# Mutating a minibinder against a ribonuclease P protein

The target is the protein component of ribonuclease P, the enzyme that trims precursor tRNAs, from a Candidatus Falkowbacteria bacterium. The site spans strands and neighbouring helices and loops, mixing exposed hydrophobic side chains with several lysines.

Target sequence: MLRKENRIGLNKEFDRAFKLGQSFYGKILGIKCVPNNNDKNRFGILINTKVSKKAVVRNKIRREIREIIKARLESLKTGNDFVVIVFPLILDKNIQEIASEIDYALKRLRVVK

Starting binder, 63 residues: MTPEEQHQADMAIGAFMARPSEEISLERLQKAAALFRKHEQEEPGIAFGQMAALIEEEIRRQQ

Modelled complex:
């Protein structure tokens, strides 16, 4: 699980990422990335209830994405806020496929060391 | 897509994905769906098509 220092906690911080950040949008997820003024990366995960009305499904996807991110924290350049935006087609994908999409998105955003 | 349209798309994704849809006016939902449908054949068109479908479902729910 990501520690509190690596999580975005305020709606205002989410709004800032969407207003100012650079974007990568793939088939099953997108990622917004915006520089912060800190020495740590922070992450937020957005899954609208229209993607799945079942809370257990949404929470499973959040947990999977957080574990994928946790495994990669040390390989990422620091100082960015990231927002992972989940699209409905994620429901057809396993954890390995989700991880591959996240890796591709992070490389395209040029945030990998 | 123009830089202004790209910015509007990013803002619409943020508003719809991060907030309860009941807090978004019907007019804003209609404008967002139209924008995403206009650009769904471009990259990242599959994402925009998915967003349009979600927003259109919410529009129908409100009516």

Every structure and binding outcome here comes from prediction, and none is measured. Each trial mutates the template, meaning the best design so far, and is compared with it.

## Trial 1: P44Y

Binder P44 sits in a loop and rests against target Y25. Computed against the template, P44Y is strongly positive for binding. The tyrosine touches target F24 and Y25 and hydrogen-bonds to the backbone of target S23, while binder E43 gains a salt bridge to target R108 and binder I13 reaches target I85. A ring with a polar tip probably suits this strand, which offers both aromatic surface and exposed backbone. Y44 joins the template.

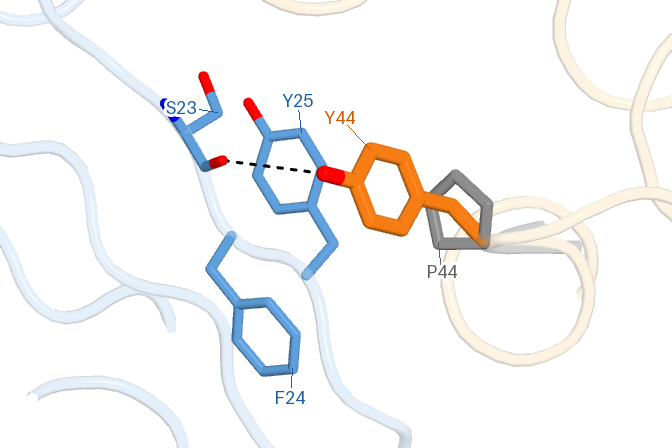
P44Y with target S23, F24 and Y25; close-ups show the old side chain in gray, the new in orange and target residues in blue. In every panel, a dashed line is a polar contact in that particular model; the discussion ignores those that don't recur across predictions.

## Trial 2: Q50V

Binder Q50, in helix 3, hydrogen-bonds to the backbone of target K27 and L89 and lies against target P88 and L89. Q50V is flagged for a large predicted affinity loss. No reliable bound arrangement emerges, plausibly because valine is short and cannot make those hydrogen bonds. Q50 stays.

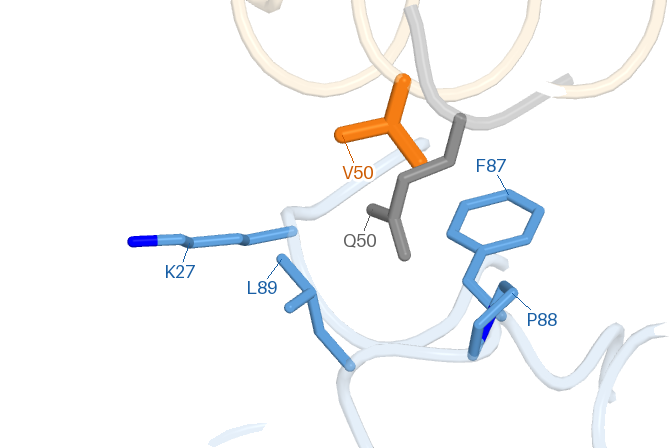
Q50V with target K27, F87, P88 and L89.

## Trial 3: H7Y

Binder H7, in helix 1, leans on target K19. Introduced into the binder, H7Y lowers the predicted affinity. Tyrosine keeps that contact, and binder M17 and S21 gain hydrogen bonds, but binder I13 loses target F18 and I85. The larger ring may shift helix 1 away from its hydrophobic partners. H7 stays.

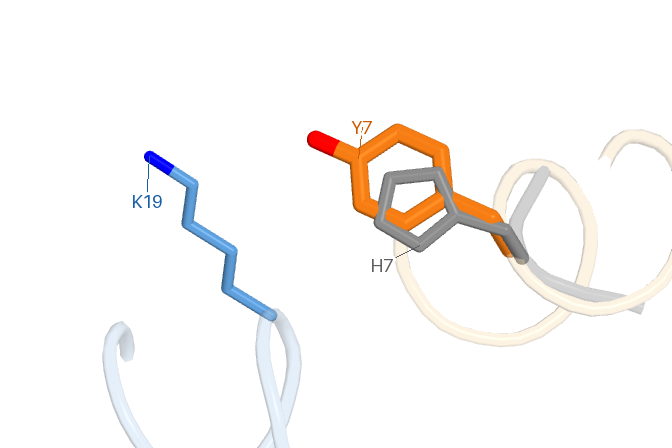
H7Y with target K19.

## Trial 4: Y44F, I46T and E58D

Binder Y44 touches target F24 and Y25 and bonds to the S23 backbone. In helix 3, binder I46 touches target K27, and binder E58 lies along target K50 in a salt bridge. The trio computes as negative for binding. F44 keeps the ring contacts without the hydrogen bond, T46 still meets K27, and D58 keeps only the salt bridge. Binder I13 also loses target F18 and I85. The missing hydroxyl could matter, but no mutation is isolated, and none is kept.

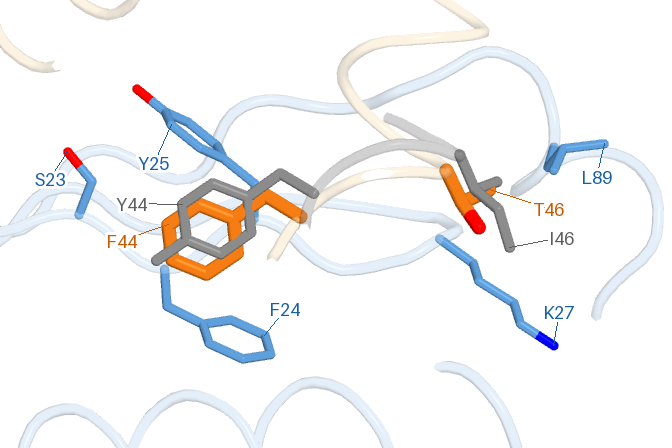
Y44F and I46T with target S23, F24, Y25 and K27.

## Trial 5: A47I

Binder A47, in helix 3, sits against target F87. The prediction flags A47I for a large drop in affinity. Isoleucine touches target Y25, G26, K27 and L29 as well as F87, yet binder H7, I13 and E43 lose target K19, I85 and R108, respectively. Extra bulk in a tight spot probably pushes the rest of the binder out of position. A47 stays.

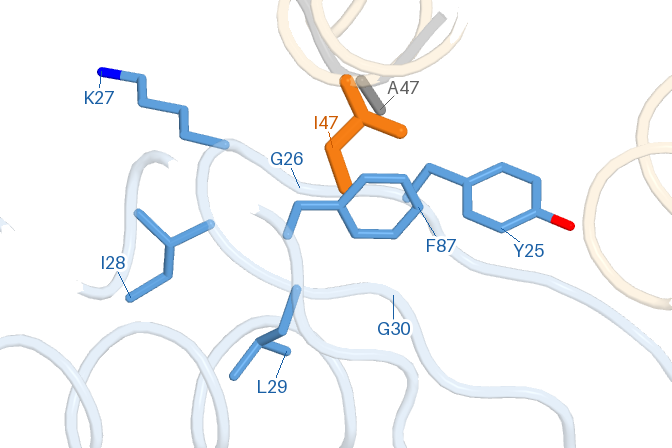
A47I with target Y25, G26, K27, L29 and F87.

## Trial 6: P20I

Binder P20, in the loop after helix 1, has no lasting contact with the target. With P20I, the modelled affinity is compromised. Isoleucine finds no steady partner either, so contacts do not explain the result; proline may help hold the loop's shape. P20 stays.

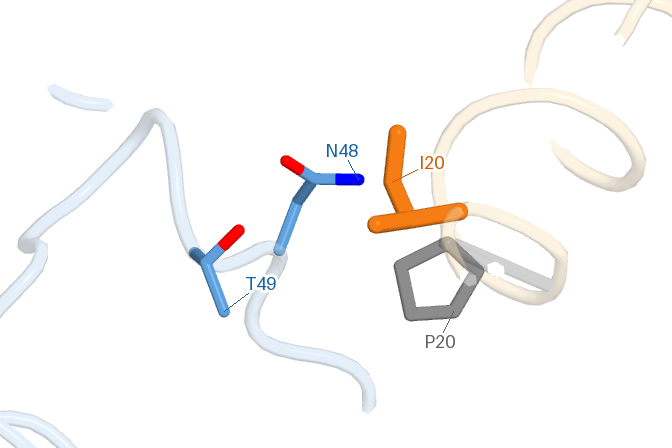
P20I with target N48 and T49.

## Trial 7: D10H

Binder D10, in helix 1, hydrogen-bonds to target S23 and Y25 and forms a salt bridge with target K32. Computed against the template, D10H is strongly negative for binding. Histidine bonds to and touches Y25 but loses S23 and K32. Binder I13 also leaves target F18, and binder F48 leaves target Y25. This cluster of hydroxyls and a positive charge seems to need a compact acid. D10 stays.

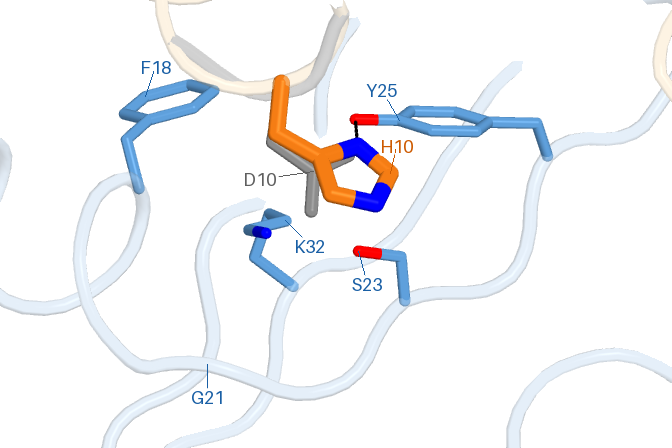
D10H with target S23, Y25 and K32.

## Trial 8: L54N

Binder L54, in helix 3, nestles against target K50 and P88. L54N draws a flag for a large predicted affinity loss. The complex cannot be modelled with confidence. A polar amide is likely a poor match for the proline ring and the lysine's hydrocarbon stem. L54 stays.

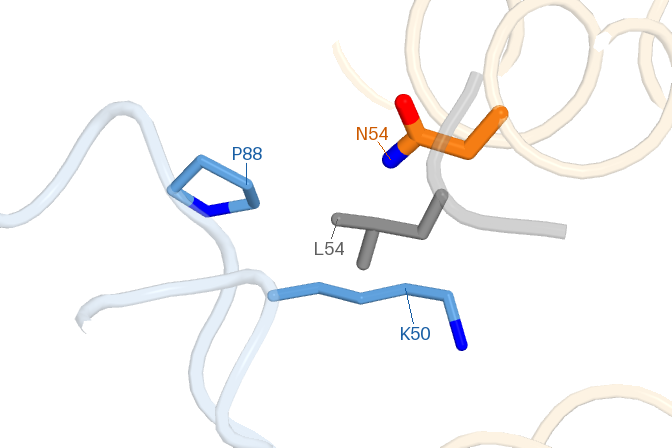
L54N with target K50 and P88.

## Trial 9: I13F

Binder I13, in helix 1, contacts target F18, Y25 and I85. Introducing I13F sharply reduces the predicted affinity. Phenylalanine keeps I85 and reaches target F87 but gives up F18 and Y25. Despite some new contacts elsewhere, binder D10 and Y44 both lose their hydrogen bonds to target S23, suggesting that the ring forces a different fit. I13 stays.

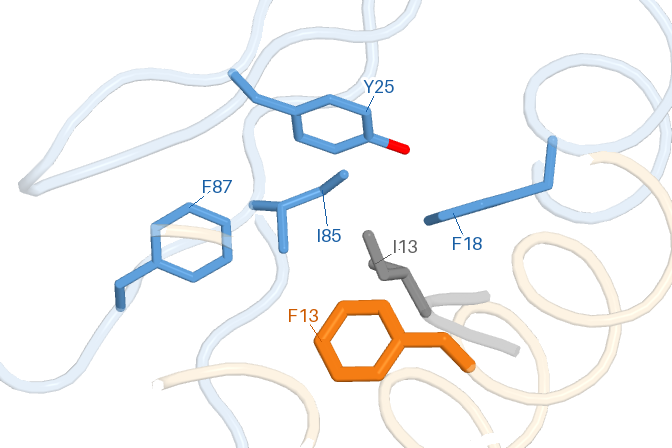
I13F with target F18, Y25, I85 and F87.

## Trial 10: A47P

Binder A47 has target F87 as its partner in the template. A47P computes as strongly negative for binding. Proline still touches F87, but binder H7, I13 and E43 lose the same contacts as with A47I. Proline adds bulk and constrains the helix backbone, either of which could disturb a close fit. A47 stays.

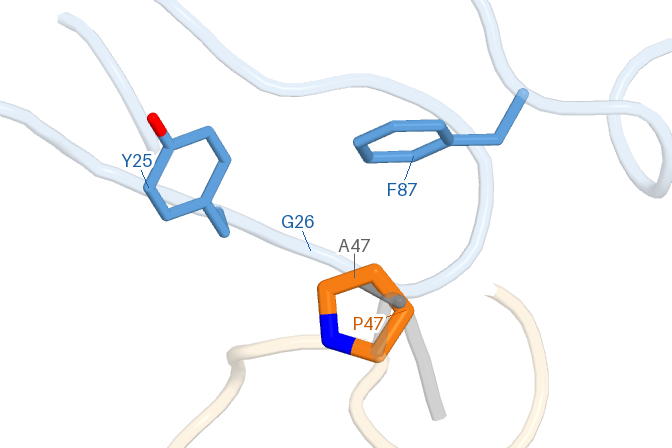
A47P with target Y25, G26 and F87.

## Trial 11: A18M

Binder A18, at the end of helix 1, touches only target L46. A18M is flagged for a predicted affinity gain. Methionine keeps L46 and extends to target N11, F14 and F18. Its flexible, nonpolar chain probably fills space that alanine leaves empty. M18 enters the template.

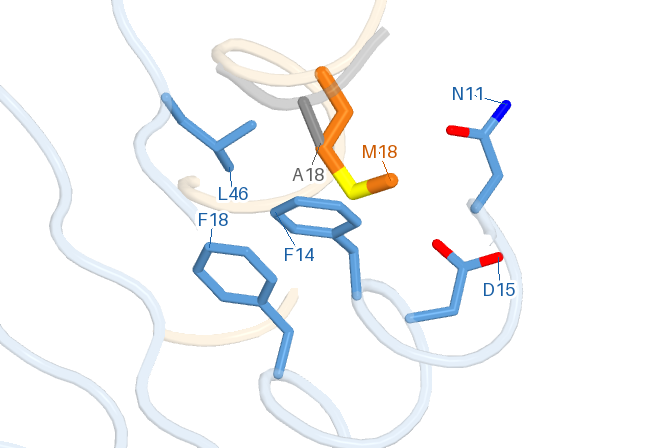
A18M with target N11, F14, F18 and L46.

## Trial 12: Q41N

Binder Q41 is a loop residue with no steady target partner. With Q41N, the predicted affinity is about conserved. Asparagine is likewise unengaged, as fits a mild change outside the interface. The template keeps Q41.

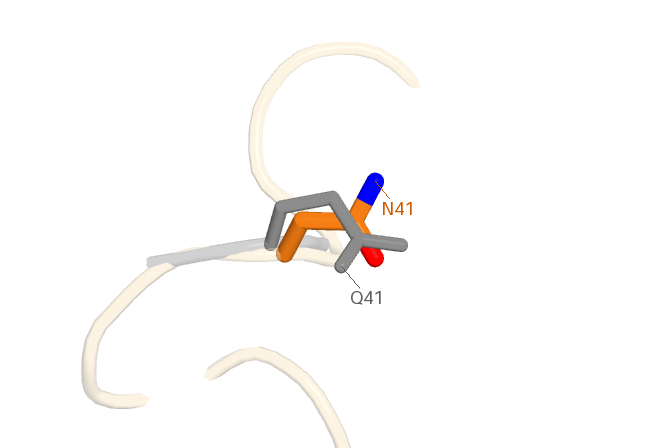
Q41N, with no target residue close enough to draw.

## Trial 13: M17S

Binder M17, in helix 1, lies against target N48 and I85. Computed against the template, M17S is essentially flat for binding. Serine touches target L46 instead, binder F16 picks up target N48, and binder M18 trades target L46 for D15. These adjustments may make up for the shorter side chain. The template keeps M17.

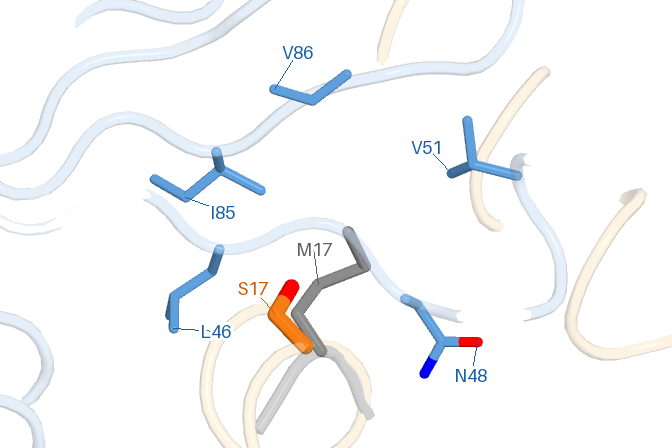
M17S with target L46, N48 and I85.

## Trial 14: D10Y

Binder D10 ties together target S23, Y25 and K32. The flag on D10Y is a large expected loss of affinity. The model finds no trustworthy placement for the binder. Like histidine, tyrosine replaces a small anion with a ring, which supports the inference that charge, size or both matter here. D10 stays.

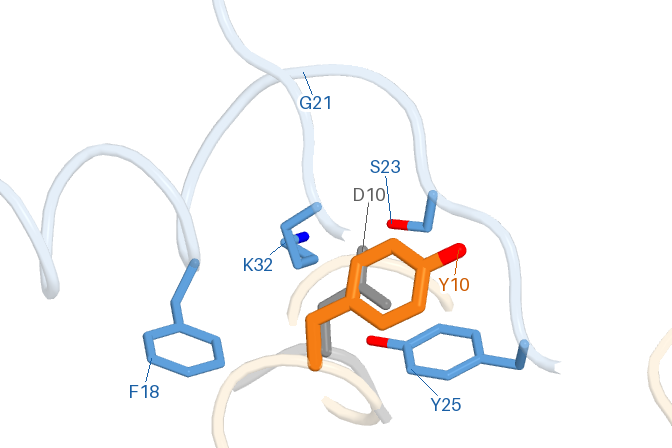
D10Y with target S23, Y25 and K32.

## Trial 15: A47M

Binder A47 presents just a methyl group to target F87. Introduced into the binder, A47M gives a much weaker predicted affinity. Methionine touches target Y25 and F87. Binder Y44 loses target S23 and Y25 and bonds to target Y104 instead, while binder E43 loses target R108. Branched, cyclic and flexible replacements all fare badly, so limited room is the likely common cause. A47 stays.

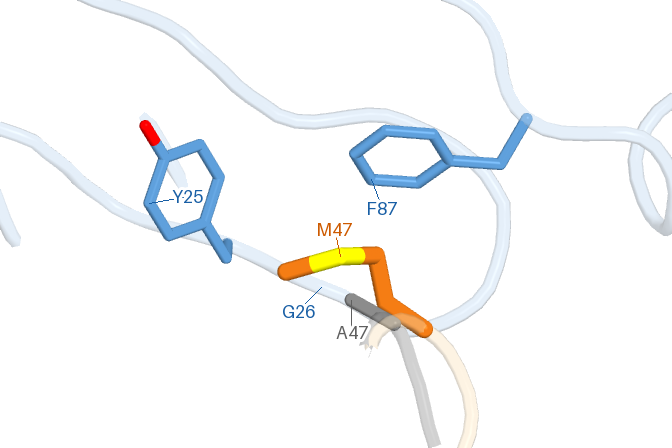
A47M with target Y25, G26 and F87.

## Trial 16: S21A, I46V and G49R

Binder S21, in a loop, only grazes target K50. In helix 3, binder I46 touches target K27 and binder G49 has no regular partner. Together, the mutations compute as positive for binding. A21, V46 and R49 repeat that contact pattern, and binder R19 gains a backbone hydrogen bond to target N48. Replacing glycine might steady the helix, but the contacts explain little and no single mutation can be credited. All three enter the template.

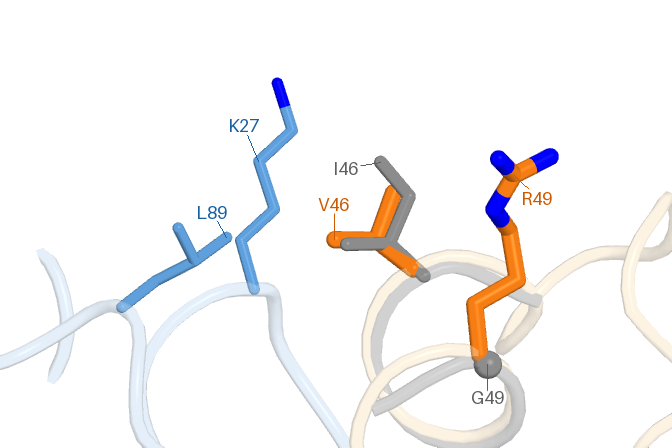
I46V and G49R with target K27 and L89.

## Trial 17: G14N

Binder G14, in helix 1, just brushes target F18. G14N is flagged for a predicted affinity loss. Asparagine rests on F18 and hydrogen-bonds to target D15, but binder R19 loses its backbone bond to target N48. A side chain here may keep the helix from sitting as close. G14 stays.

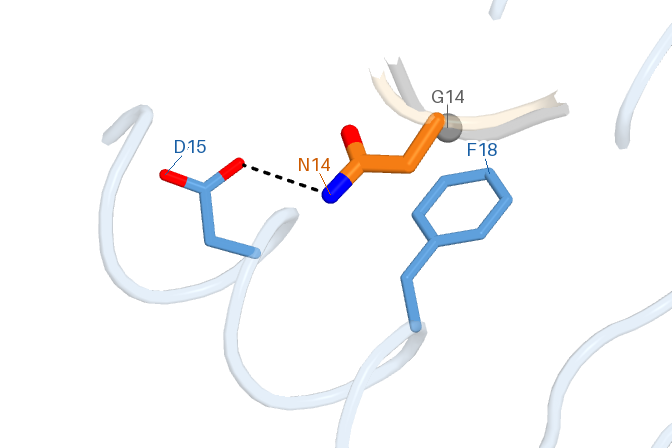
G14N with target D15 and F18.

## Trial 18: D10L, M18Y and Q50W

Binder D10 engages target S23, Y25 and K32; binder M18 touches target N11, F14, F18 and L46; and binder Q50 engages target K27, P88 and L89. This combination severely compromises the predicted affinity. No dependable bound structure results. Earlier losses at binder positions 10 and 50 make those changes plausible causes, while M18Y cannot be judged separately. None is kept.

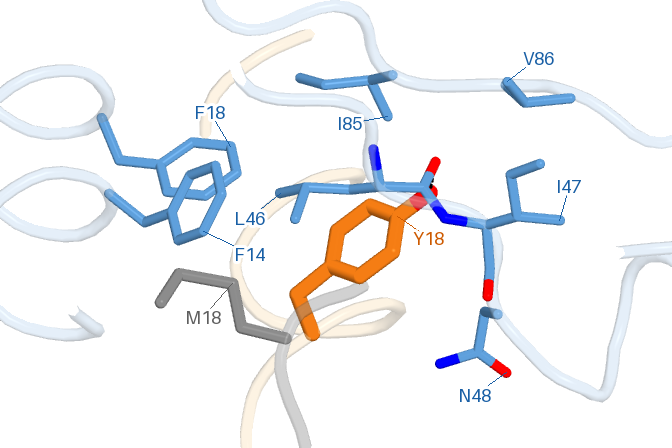
M18Y with target F14, F18 and L46.

## The best design and what this target wants

The best design comes from trial 16 and carries A18M, S21A, P44Y, I46V and G49R. Its interface is confidently modelled, and its predicted binding is far better than the starting binder's.

Final sequence: MTPEEQHQADMAIGAFMMRPAEEISLERLQKAAALFRKHEQEEYGVAFRQMAALIEEEIRRQQ

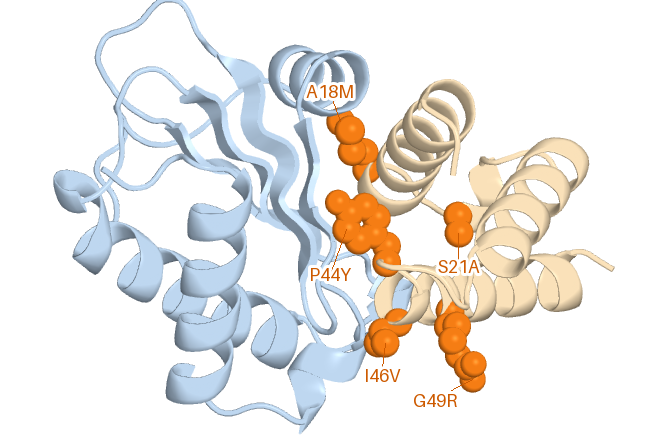
The whole final complex, with the target in pale blue, the binder in pale orange and side chains that differ from the start as orange spheres.

The predictions favor polar anchors around a closely fitted hydrophobic patch. The anchors are aspartate at binder position 10, facing target S23, Y25 and K32; glutamine at binder 50, bonding to the backbone of target K27 and L89; and tyrosine at binder 44, covering target F24 and Y25 while bonding to the S23 backbone.

For the nonpolar contacts, they favor isoleucine at binder 13 against target F18, Y25 and I85, leucine at binder 54 against target K50 and P88, and methionine at binder 18 reaching toward target F14, F18 and L46. Binder 47 does best as alanine and binder 14 as glycine, while binder 17 and 41 tolerate the substitutions tried.

The predictions argue against removing the anchors, making binder 54 polar, enlarging binder 7, 13, 14 or 47, or swapping the loop proline at binder 20 for isoleucine. Added bulk helps in these models where there appears to be room, but elsewhere a new local contact often comes at the cost of others across the interface.